Researcher: The target is a PilZ domain-containing protein from Hoeflea.

Target sequence: MKPKNYLLTRSGEAPRETRRVYPRRDANCPVIARVRQREREEQVSIPCWLINLCEDGCLLSSDHFPRKIDDVMLTIPGISSPVRGKARAQGKFTINVRFAKLLRVETVDMVARIKTIPKP

Starting binder sequence: MTFEELEKRLKEIVGDDKAVEKVMEKVKEAAKKIPDEPRLVEFEIKAKKKGKEILYGLVVLFDKNGNILGAAIWEIQ

Structure prediction before any mutation:
Amino acid sequence: MKPKNYLLTRSGEAPRETRRVYPRRDANCPVIARVRQREREEQVSIPCWLINLCEDGCLLSSDHFPRKIDDVMLTIPGISSPVRGKARAQGKFTINVRFAKLLRVETVDMVARIKTIPKP
Amino acid sequence: MTFEELEKRLKEIVGDDKAVEKVMEKVKEAAKKIPDEPRLVEFEIKAKKKGKEILYGLVVLFDKNGNILGAAIWEIQ
């Protein structure tokens, strides 16, 4: 039998039940990101803005991100415990963070309802 | 953002001037505390509209010197 489409299976790879895609919700609220750069031990607190999030990650923007961020700990409004994660992609003014533990859907939806107060 | 700008916007959003003035006292007090790093501080606003009580969450992002970098609000439900 000839292999059909690589969409069905991948040679040499076992299926992983933990692979998920969660829709991102737009967000607009301030966040403190406590970050550690690769090759360093100290943490730095970076004020930033939450652009979107889902159960397993978020996109943050800031003018103050140092380069080569590795570990991240986020203070997100409405969430009592810090949200731990790893930086996965880092642009000039953005970082994508993968959370160590999934957020509950109710938590994600609540954060998405937070609205930045515009200047007069 | 200045404290006056924040207060003005909160009064427009919340619609209870006394409740906003109360929370602004707490916001100004929090701004004076110094860990010398950026901080995110949460506050609650208990507002009265038409005899009903509405709770708001307020978060204020301060820089290391206590200046307001931004703020956000939501209804607590």

Modeller: All the structures and binding effects discussed here are computed predictions, not experimental measurements.

Researcher: What happens when the binder takes Arg9 to Ile, Glu37 to Ala and Leu61 to Arg?

Modeller: Predicted affinity decreases sharply. In the binder's first helix, Ile9 loses arginine's hydrogen bonds to the target backbone at Pro118 and Lys119, while loop residue Ala37 cannot keep the salt bridge to target Arg34. On the second strand, Arg61 gains hydrogen bonds to the target backbone but gives up packing against target Pro30, Ile32 and Trp49, a nonpolar patch that probably suits a charge poorly.

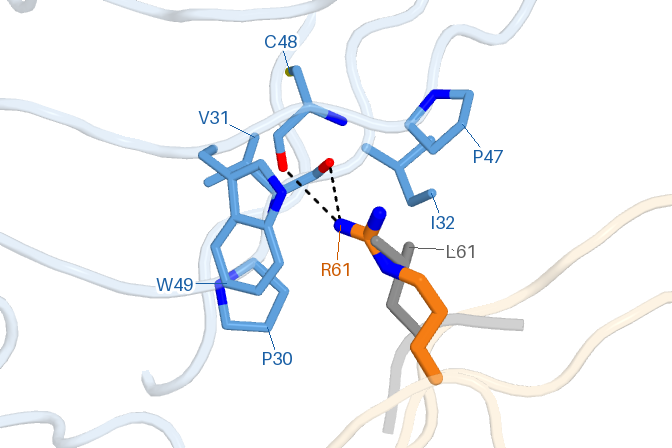
Binder Leu61 to Arg, with the old side chain gray, the new one orange, and target residues including Pro30, Ile32 and Trp49 blue. These views use one predicted model apiece and draw its polar contacts as dashes; the text counts only contacts that most of the models share.

Researcher: What about Met1 to Glu, Pro38 to Ser and Ala72 to Trp?

Modeller: This scores below the parent sequence, still the starting design. Third-strand Trp72 extends from target Pro30 to Trp49, Ile114 and Thr116. However, in the binder's loops, Glu1 loses target Ile117 and Ser38 loses target Pro47. Those polar replacements may cost more than the ring adds.

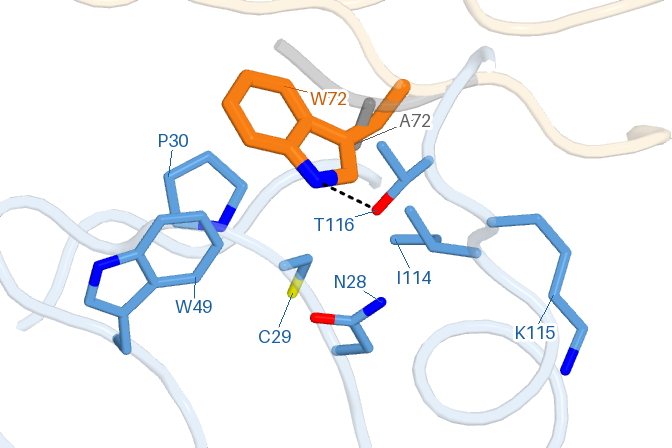
Binder Ala72 to Trp, with target Pro30, Trp49, Ile114 and Thr116.

Researcher: And Arg9 to Leu, Pro38 to Arg and Leu58 to Tyr?

Modeller: They are predicted to weaken binding greatly. Second-strand Tyr58 reaches target Ile117, but Arg38 finds no stable partner. Leu9 still touches target Ile117 and Pro120, yet its hydrocarbon side chain cannot replace arginine's hydrogen bonds.

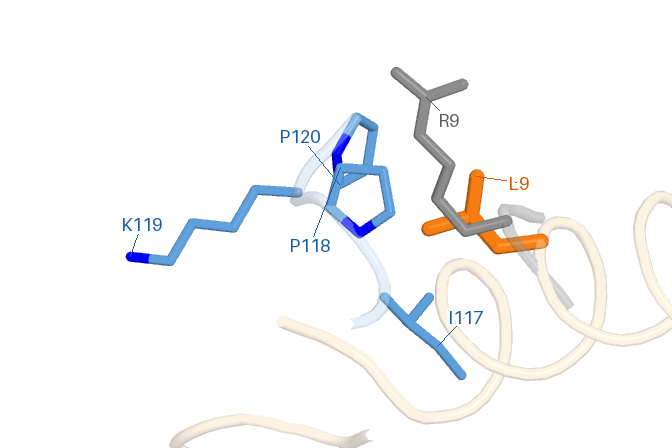
Binder Arg9 to Leu, beside target Ile117 through Pro120.

Researcher: How do Leu40 to Ile, Leu61 to Val and Ala72 to Thr fare?

Modeller: They come out far behind in the prediction, with no reliable binding arrangement. The original residues, one on each binder strand, all meet target Pro30. Every replacement branches close to the backbone, which might spoil that fit.

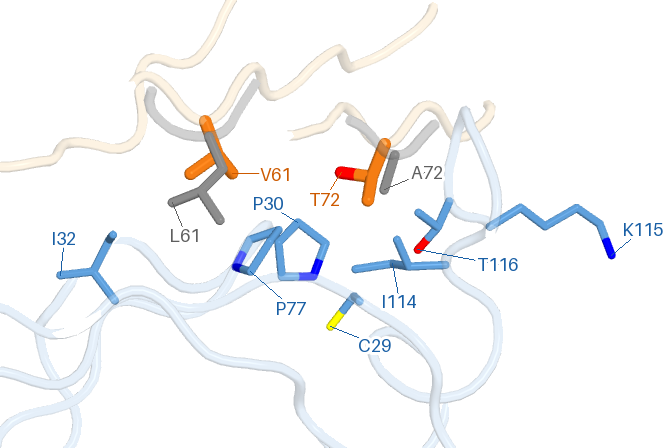
Binder Ala72 to Thr and Leu61 to Val, with target Pro30, Ile32 and Ile114.

Researcher: What follows from Met1 to Val, Glu37 to Tyr and Pro38 to Met?

Modeller: Predicted affinity decreases steeply. Met38 spreads across target Ile32 and Ser45 through Pro47, but the shorter Val1 loses target Ile117. Neutral Tyr37 forfeits both the salt bridge to target Arg34 and the hydrogen bond to target Ser45. The added loop packing apparently cannot compensate.

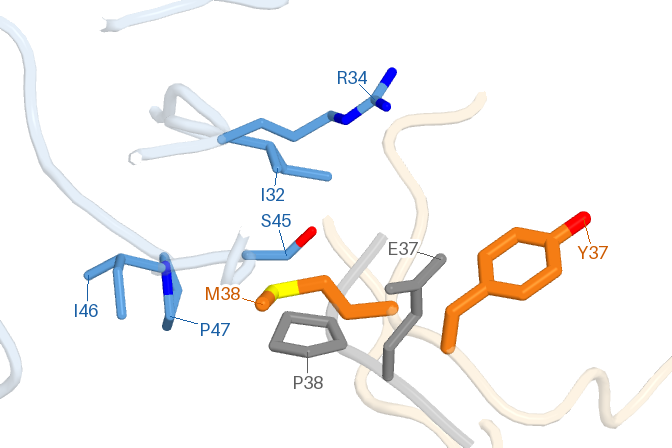
Binder Pro38 to Met and Glu37 to Tyr, near target Arg34, Ser45 and Pro47.

Researcher: Next, Leu6 to Thr with Leu61 to Phe?

Modeller: The pair scores far below the parent sequence. In the helix, the smaller, more polar Thr6 loses leucine's contact with target Ile117. Phe61 retains target Pro30, Ile32 and Pro47 but misses Trp49. Either mutation could be responsible.

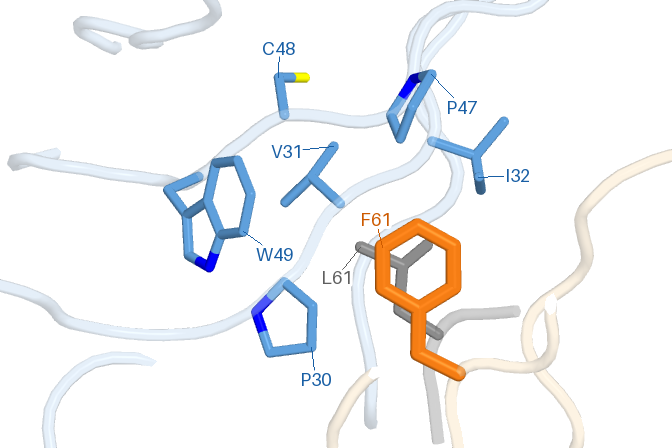
Binder Leu61 to Phe, with target Pro30, Ile32, Pro47 and Trp49.

Researcher: What do Glu42 to Gln, Val59 to Trp and Ala72 to Pro do?

Modeller: They are predicted to diminish binding severely. First-strand Gln42 loses the hydrogen bond to target Gly78's backbone, and bulky second-strand Trp59 shifts from target Pro30 toward Thr75 and Ile76. Pro72 still meets target Pro30, but proline lacks a backbone amide hydrogen and may distort its strand.

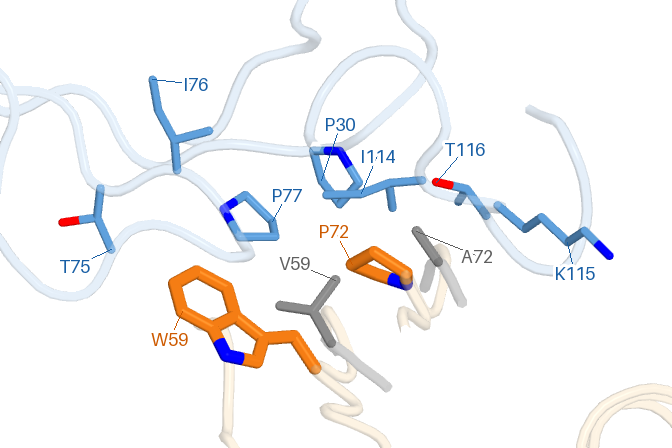
Binder Ala72 to Pro and Val59 to Trp, with target Pro30 and Thr75 through Pro77.

Researcher: What about Lys8 to Ile, Arg9 to Ser and Val41 to Lys?

Modeller: Predicted affinity increases, and this becomes the parent sequence. In the helix, Ile8 rests against target Pro120 as lysine does, perhaps matching the nonpolar ring better. Ser9 sheds arginine's packing but keeps a hydrogen bond to target Pro118's backbone, unlike isoleucine or leucine. First-strand position 41 has no lasting target contact before or after. No mutation can be credited individually.

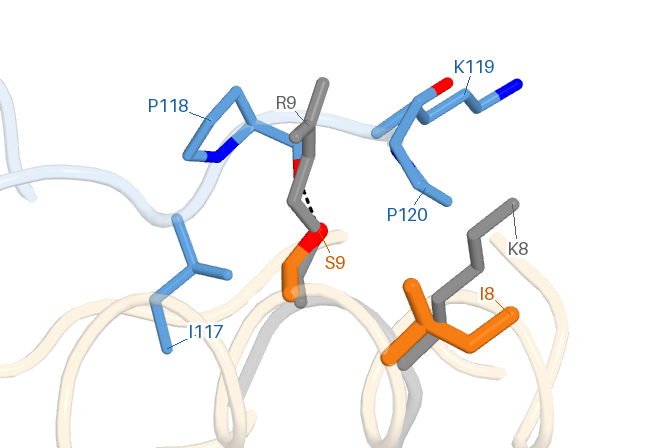
Binder Arg9 to Ser and Lys8 to Ile, beside target Ile117 through Pro120.

Researcher: From there, how do Leu58 to Phe and Ala72 to Asn compare?

Modeller: They score far below the new parent sequence. Phe58 settles against target Ile117, and Asn72 adds hydrogen bonds to target Asn28, Lys115 and Thr116. Binder Leu10 loses target Ile117, but the contacts do not readily explain so large a drop.

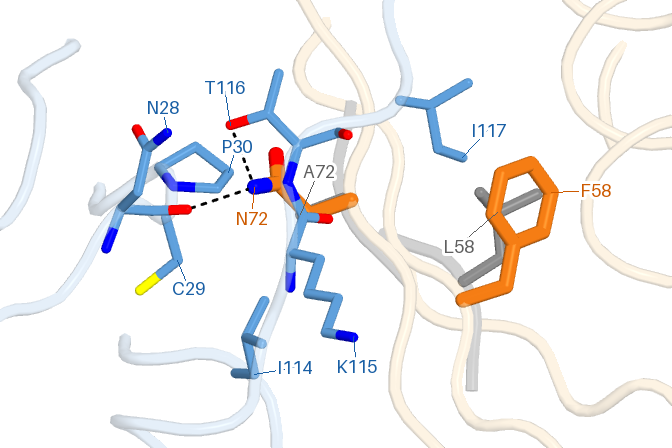
Binder Ala72 to Asn and Leu58 to Phe, with target Asn28 and Lys115 through Ile117.

Researcher: And a round with Ile8 to Tyr, Leu40 to Ala and Leu58 to Tyr?

Modeller: It is predicted to weaken binding substantially. Tyr58 gains target Ile117, but Tyr8 leaves target Pro120. Where Leu40 covers target Pro30, Val31, Ile32 and Thr75, alanine only grazes Ile32, probably leaving a gap.

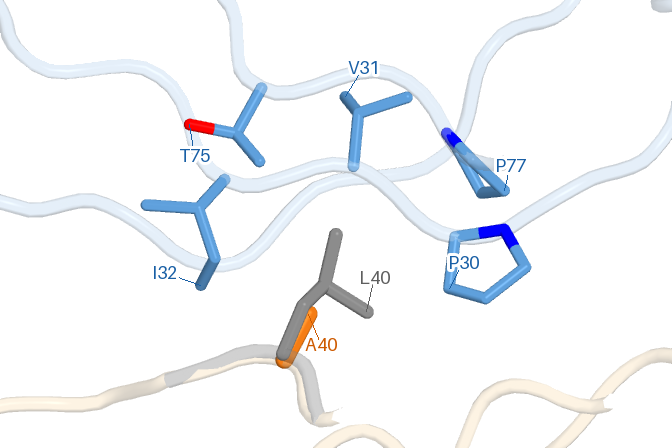
Binder Leu40 to Ala, with target Pro30, Val31, Ile32 and Thr75.

Researcher: What comes of Leu40 to Val, Leu61 to Phe and Ala71 to Ile?

Modeller: Predicted affinity decreases greatly, and the binder's placement becomes uncertain. In the parent sequence, both leucines cover target Pro30 and Ile32, while third-strand Ala71 pairs backbone to backbone with target Ile117. Reshaping them together may disrupt the fit even though all remain hydrophobic.

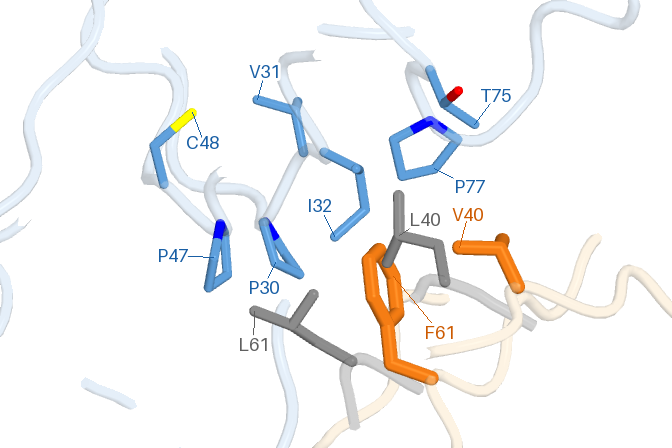
Binder Leu61 to Phe and Leu40 to Val, with target Pro30, Ile32 and Pro47.

Researcher: How about Pro38 to Leu with Ala71 to Trp?

Modeller: That comes out behind in the prediction. Leu38 adds target Ile46, but Trp71 trades the backbone pairing with target Ile117 for a hydrogen bond to target Thr116. Binder Met1, Glu5 and Leu6 also lose contacts along the target's tail, suggesting that the large ring displaces it.

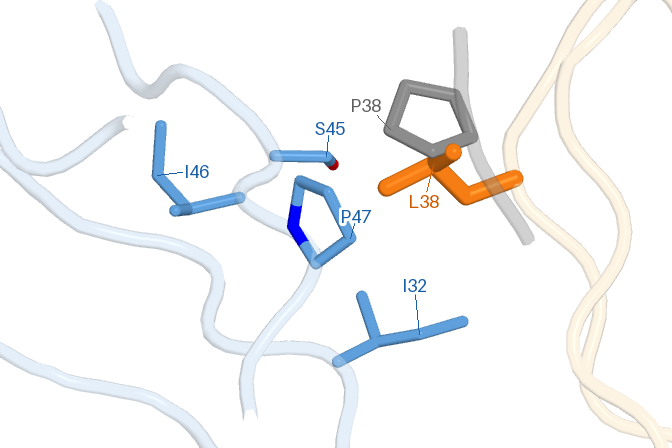
Binder Pro38 to Leu, near target Ile32 and Ser45 through Pro47.

Researcher: Next, Met1 to Leu, Ile8 to Lys and Gly70 to Tyr?

Modeller: These are predicted to diminish binding sharply. Leu1 keeps target Lys119, and third-strand Tyr70 gains packing against target Pro30 and Trp49. Yet Lys8 misses target Pro120, Ser9 loses its bond to target Pro118, and Glu37 loses target Arg34. A ring in place of glycine may push the partners out of alignment.

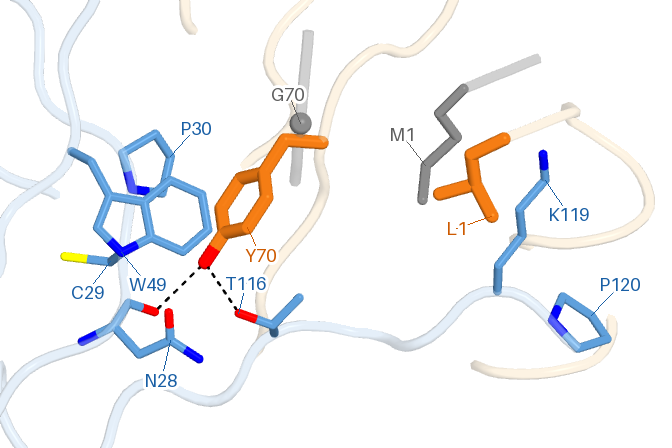
Binder Gly70 to Tyr and Met1 to Leu, with target Pro30, Trp49 and Lys119.

Researcher: What do Glu5 to Asp and Trp74 to Tyr give?

Modeller: Predicted affinity is essentially unchanged, so the parent sequence stays. In the helix, the shorter Asp5 still meets target Pro120. Third-strand Tyr74 loses target Pro77 but holds Ile114, so a smaller aromatic ring seems tolerable.

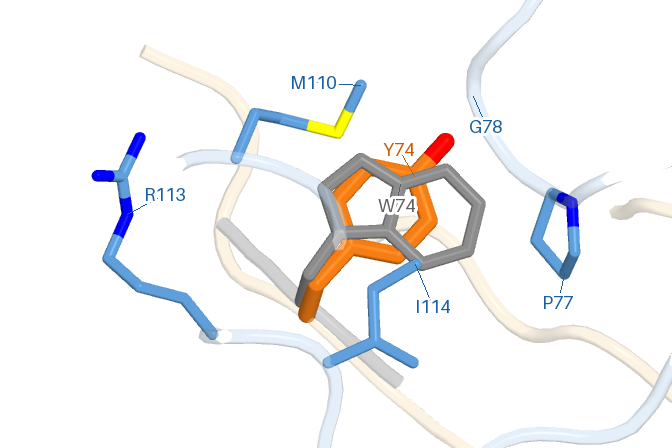
Binder Trp74 to Tyr, with target Pro77 and Ile114.

Researcher: And Leu6 to Phe, Glu42 to Lys and Ala71 to Leu?

Modeller: The design scores far below the parent sequence and has no dependable docking position. Leu6 and Ala71 both lie against target Ile117, so larger residues may crowd it. Lys42 reverses the charge and cannot accept glutamate's hydrogen bond from target Gly78.

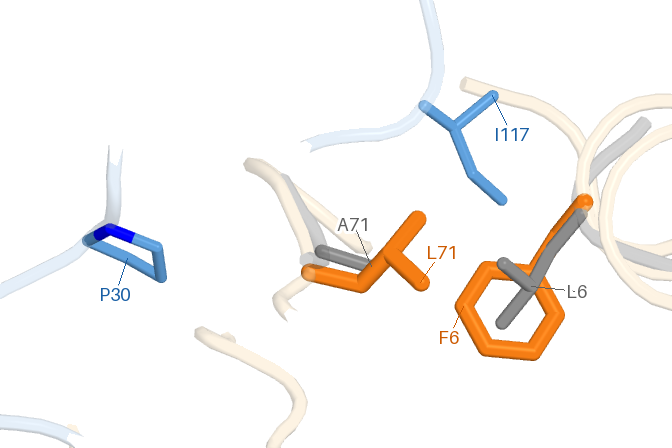
Binder Ala71 to Leu and Leu6 to Phe, with target Pro30 and Ile117.

Researcher: What if Glu5 to Asp comes with Arg39 to Ala?

Modeller: It scores about level with the parent sequence and is not kept. Asp5 again retains target Pro120, and first-strand position 39 only brushes target Ile32 with either side chain, suggesting that arginine contributes little there.

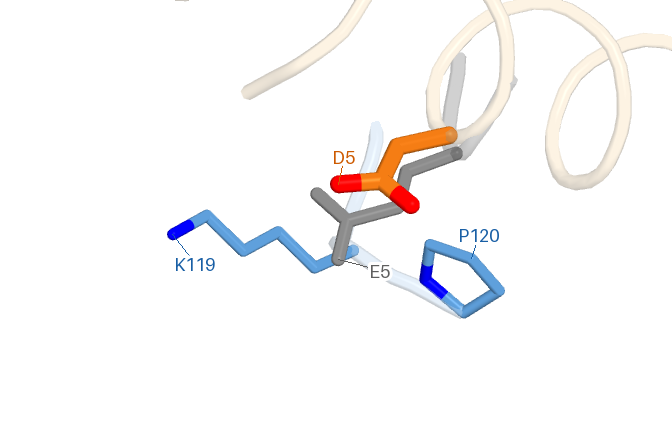
Binder Glu5 to Asp, beside target Lys119 and Pro120.

Researcher: How do Leu58 to Tyr, Gly70 to Val and Ala72 to Leu fare?

Modeller: They fall far behind in the prediction, leaving no trustworthy complex to inspect. All add bulk, at positions that face target Ile117, Trp49 and Pro30 respectively in the parent sequence. Crowding is plausible but unconfirmed.

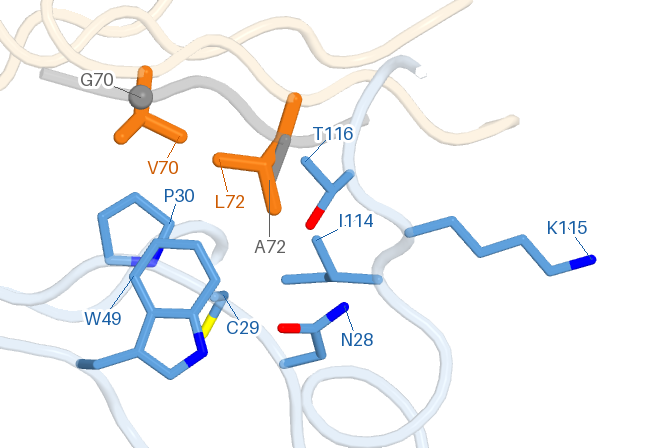
Binder Ala72 to Leu and Gly70 to Val, with target Cys29, Pro30 and Trp49.

Researcher: What about Met1 to Ile, Glu5 to Met and Pro38 to Asn?

Modeller: Together they are predicted to weaken binding greatly. Met5 keeps target Pro120, but Ile1 loses target Lys119. Asn38 exchanges proline's packing for a hydrogen bond to target Ser45's backbone, while binder Glu37 loses its own bond to that serine. This may be a poor trade beside a largely nonpolar surface.

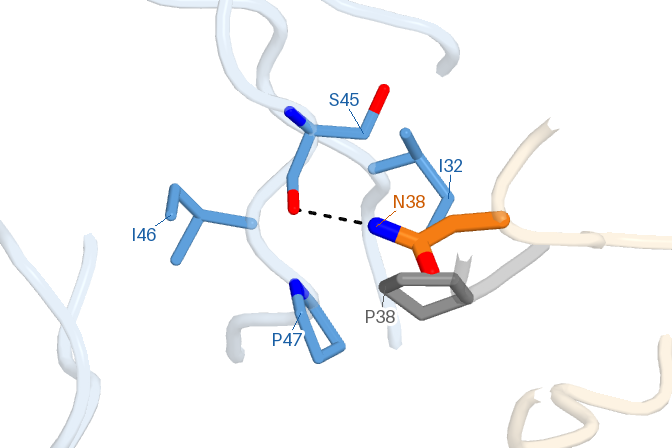
Binder Pro38 to Asn, near target Ile32, Ser45 and Pro47.

Researcher: And Arg39 to Gln with Val59 to Ala?

Modeller: This pair is predicted to boost binding and is carried forward. Gln39, like arginine, only skims target Ile32. Ala59 releases target Pro30 but keeps Pro77, which binder Glu42 now also touches, while binder Pro38 and Leu40 lose target Ile32. The smaller alanine may let the sheet settle differently, but the contacts do not clearly explain the gain.

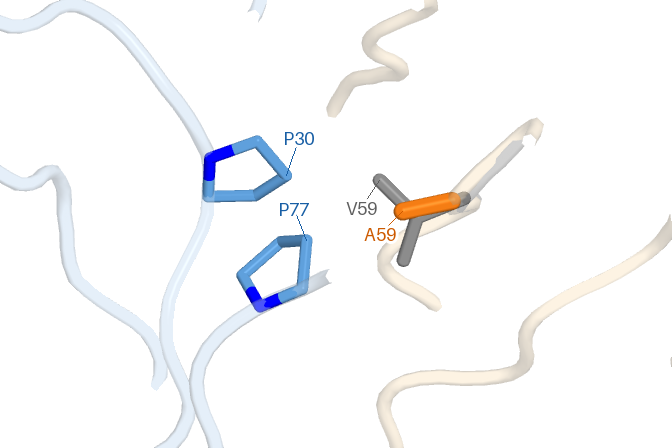
Binder Val59 to Ala, with target Pro30 and Pro77.

Researcher: Which design is best overall?

Modeller: The one carrying Lys8 to Ile, Arg9 to Ser, Arg39 to Gln, Val41 to Lys and Val59 to Ala. It scores far above the start, with a confidently predicted interface.

Final binder sequence: MTFEELEISLKEIVGDDKAVEKVMEKVKEAAKKIPDEPQLKEFEIKAKKKGKEILYGLAVLFDKNGNILGAAIWEIQ

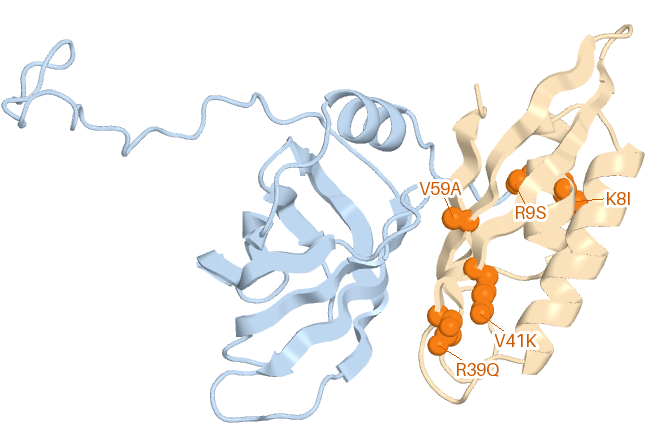
The whole final complex, with the target pale blue, the binder pale orange, and side chains that differ from the start as orange spheres.

Researcher: What does this target want from a binder?

Modeller: The predictions favor a strand whose Ala71 and Ile73 pair with the target backbone at Ile117 and Lys115, with small residues at binder positions 70 to 72 and an aromatic at 74 against target Ile114. Binder Leu40 and Leu61 cover the nonpolar surface around target Pro30, while a compact residue at 59 meets target Pro77 and binder Pro38 meets target Pro47.

Along the helix, they favor aliphatic Leu6, Leu10 and Ile13 around target Ile117, and Ile8 against target Pro120. The polar anchors are binder Ser9 and Glu42, bonding to the target backbone at Pro118 and Gly78, and acidic Glu37 opposite target Arg34.

The predictions disfavor designs that remove those anchors, replace the binder's leucines at 6, 40 or 61, put an aromatic at 58, or enlarge 70 to 72, even when new contacts appear. Because every round combines mutations, these preferences for individual positions remain inferences.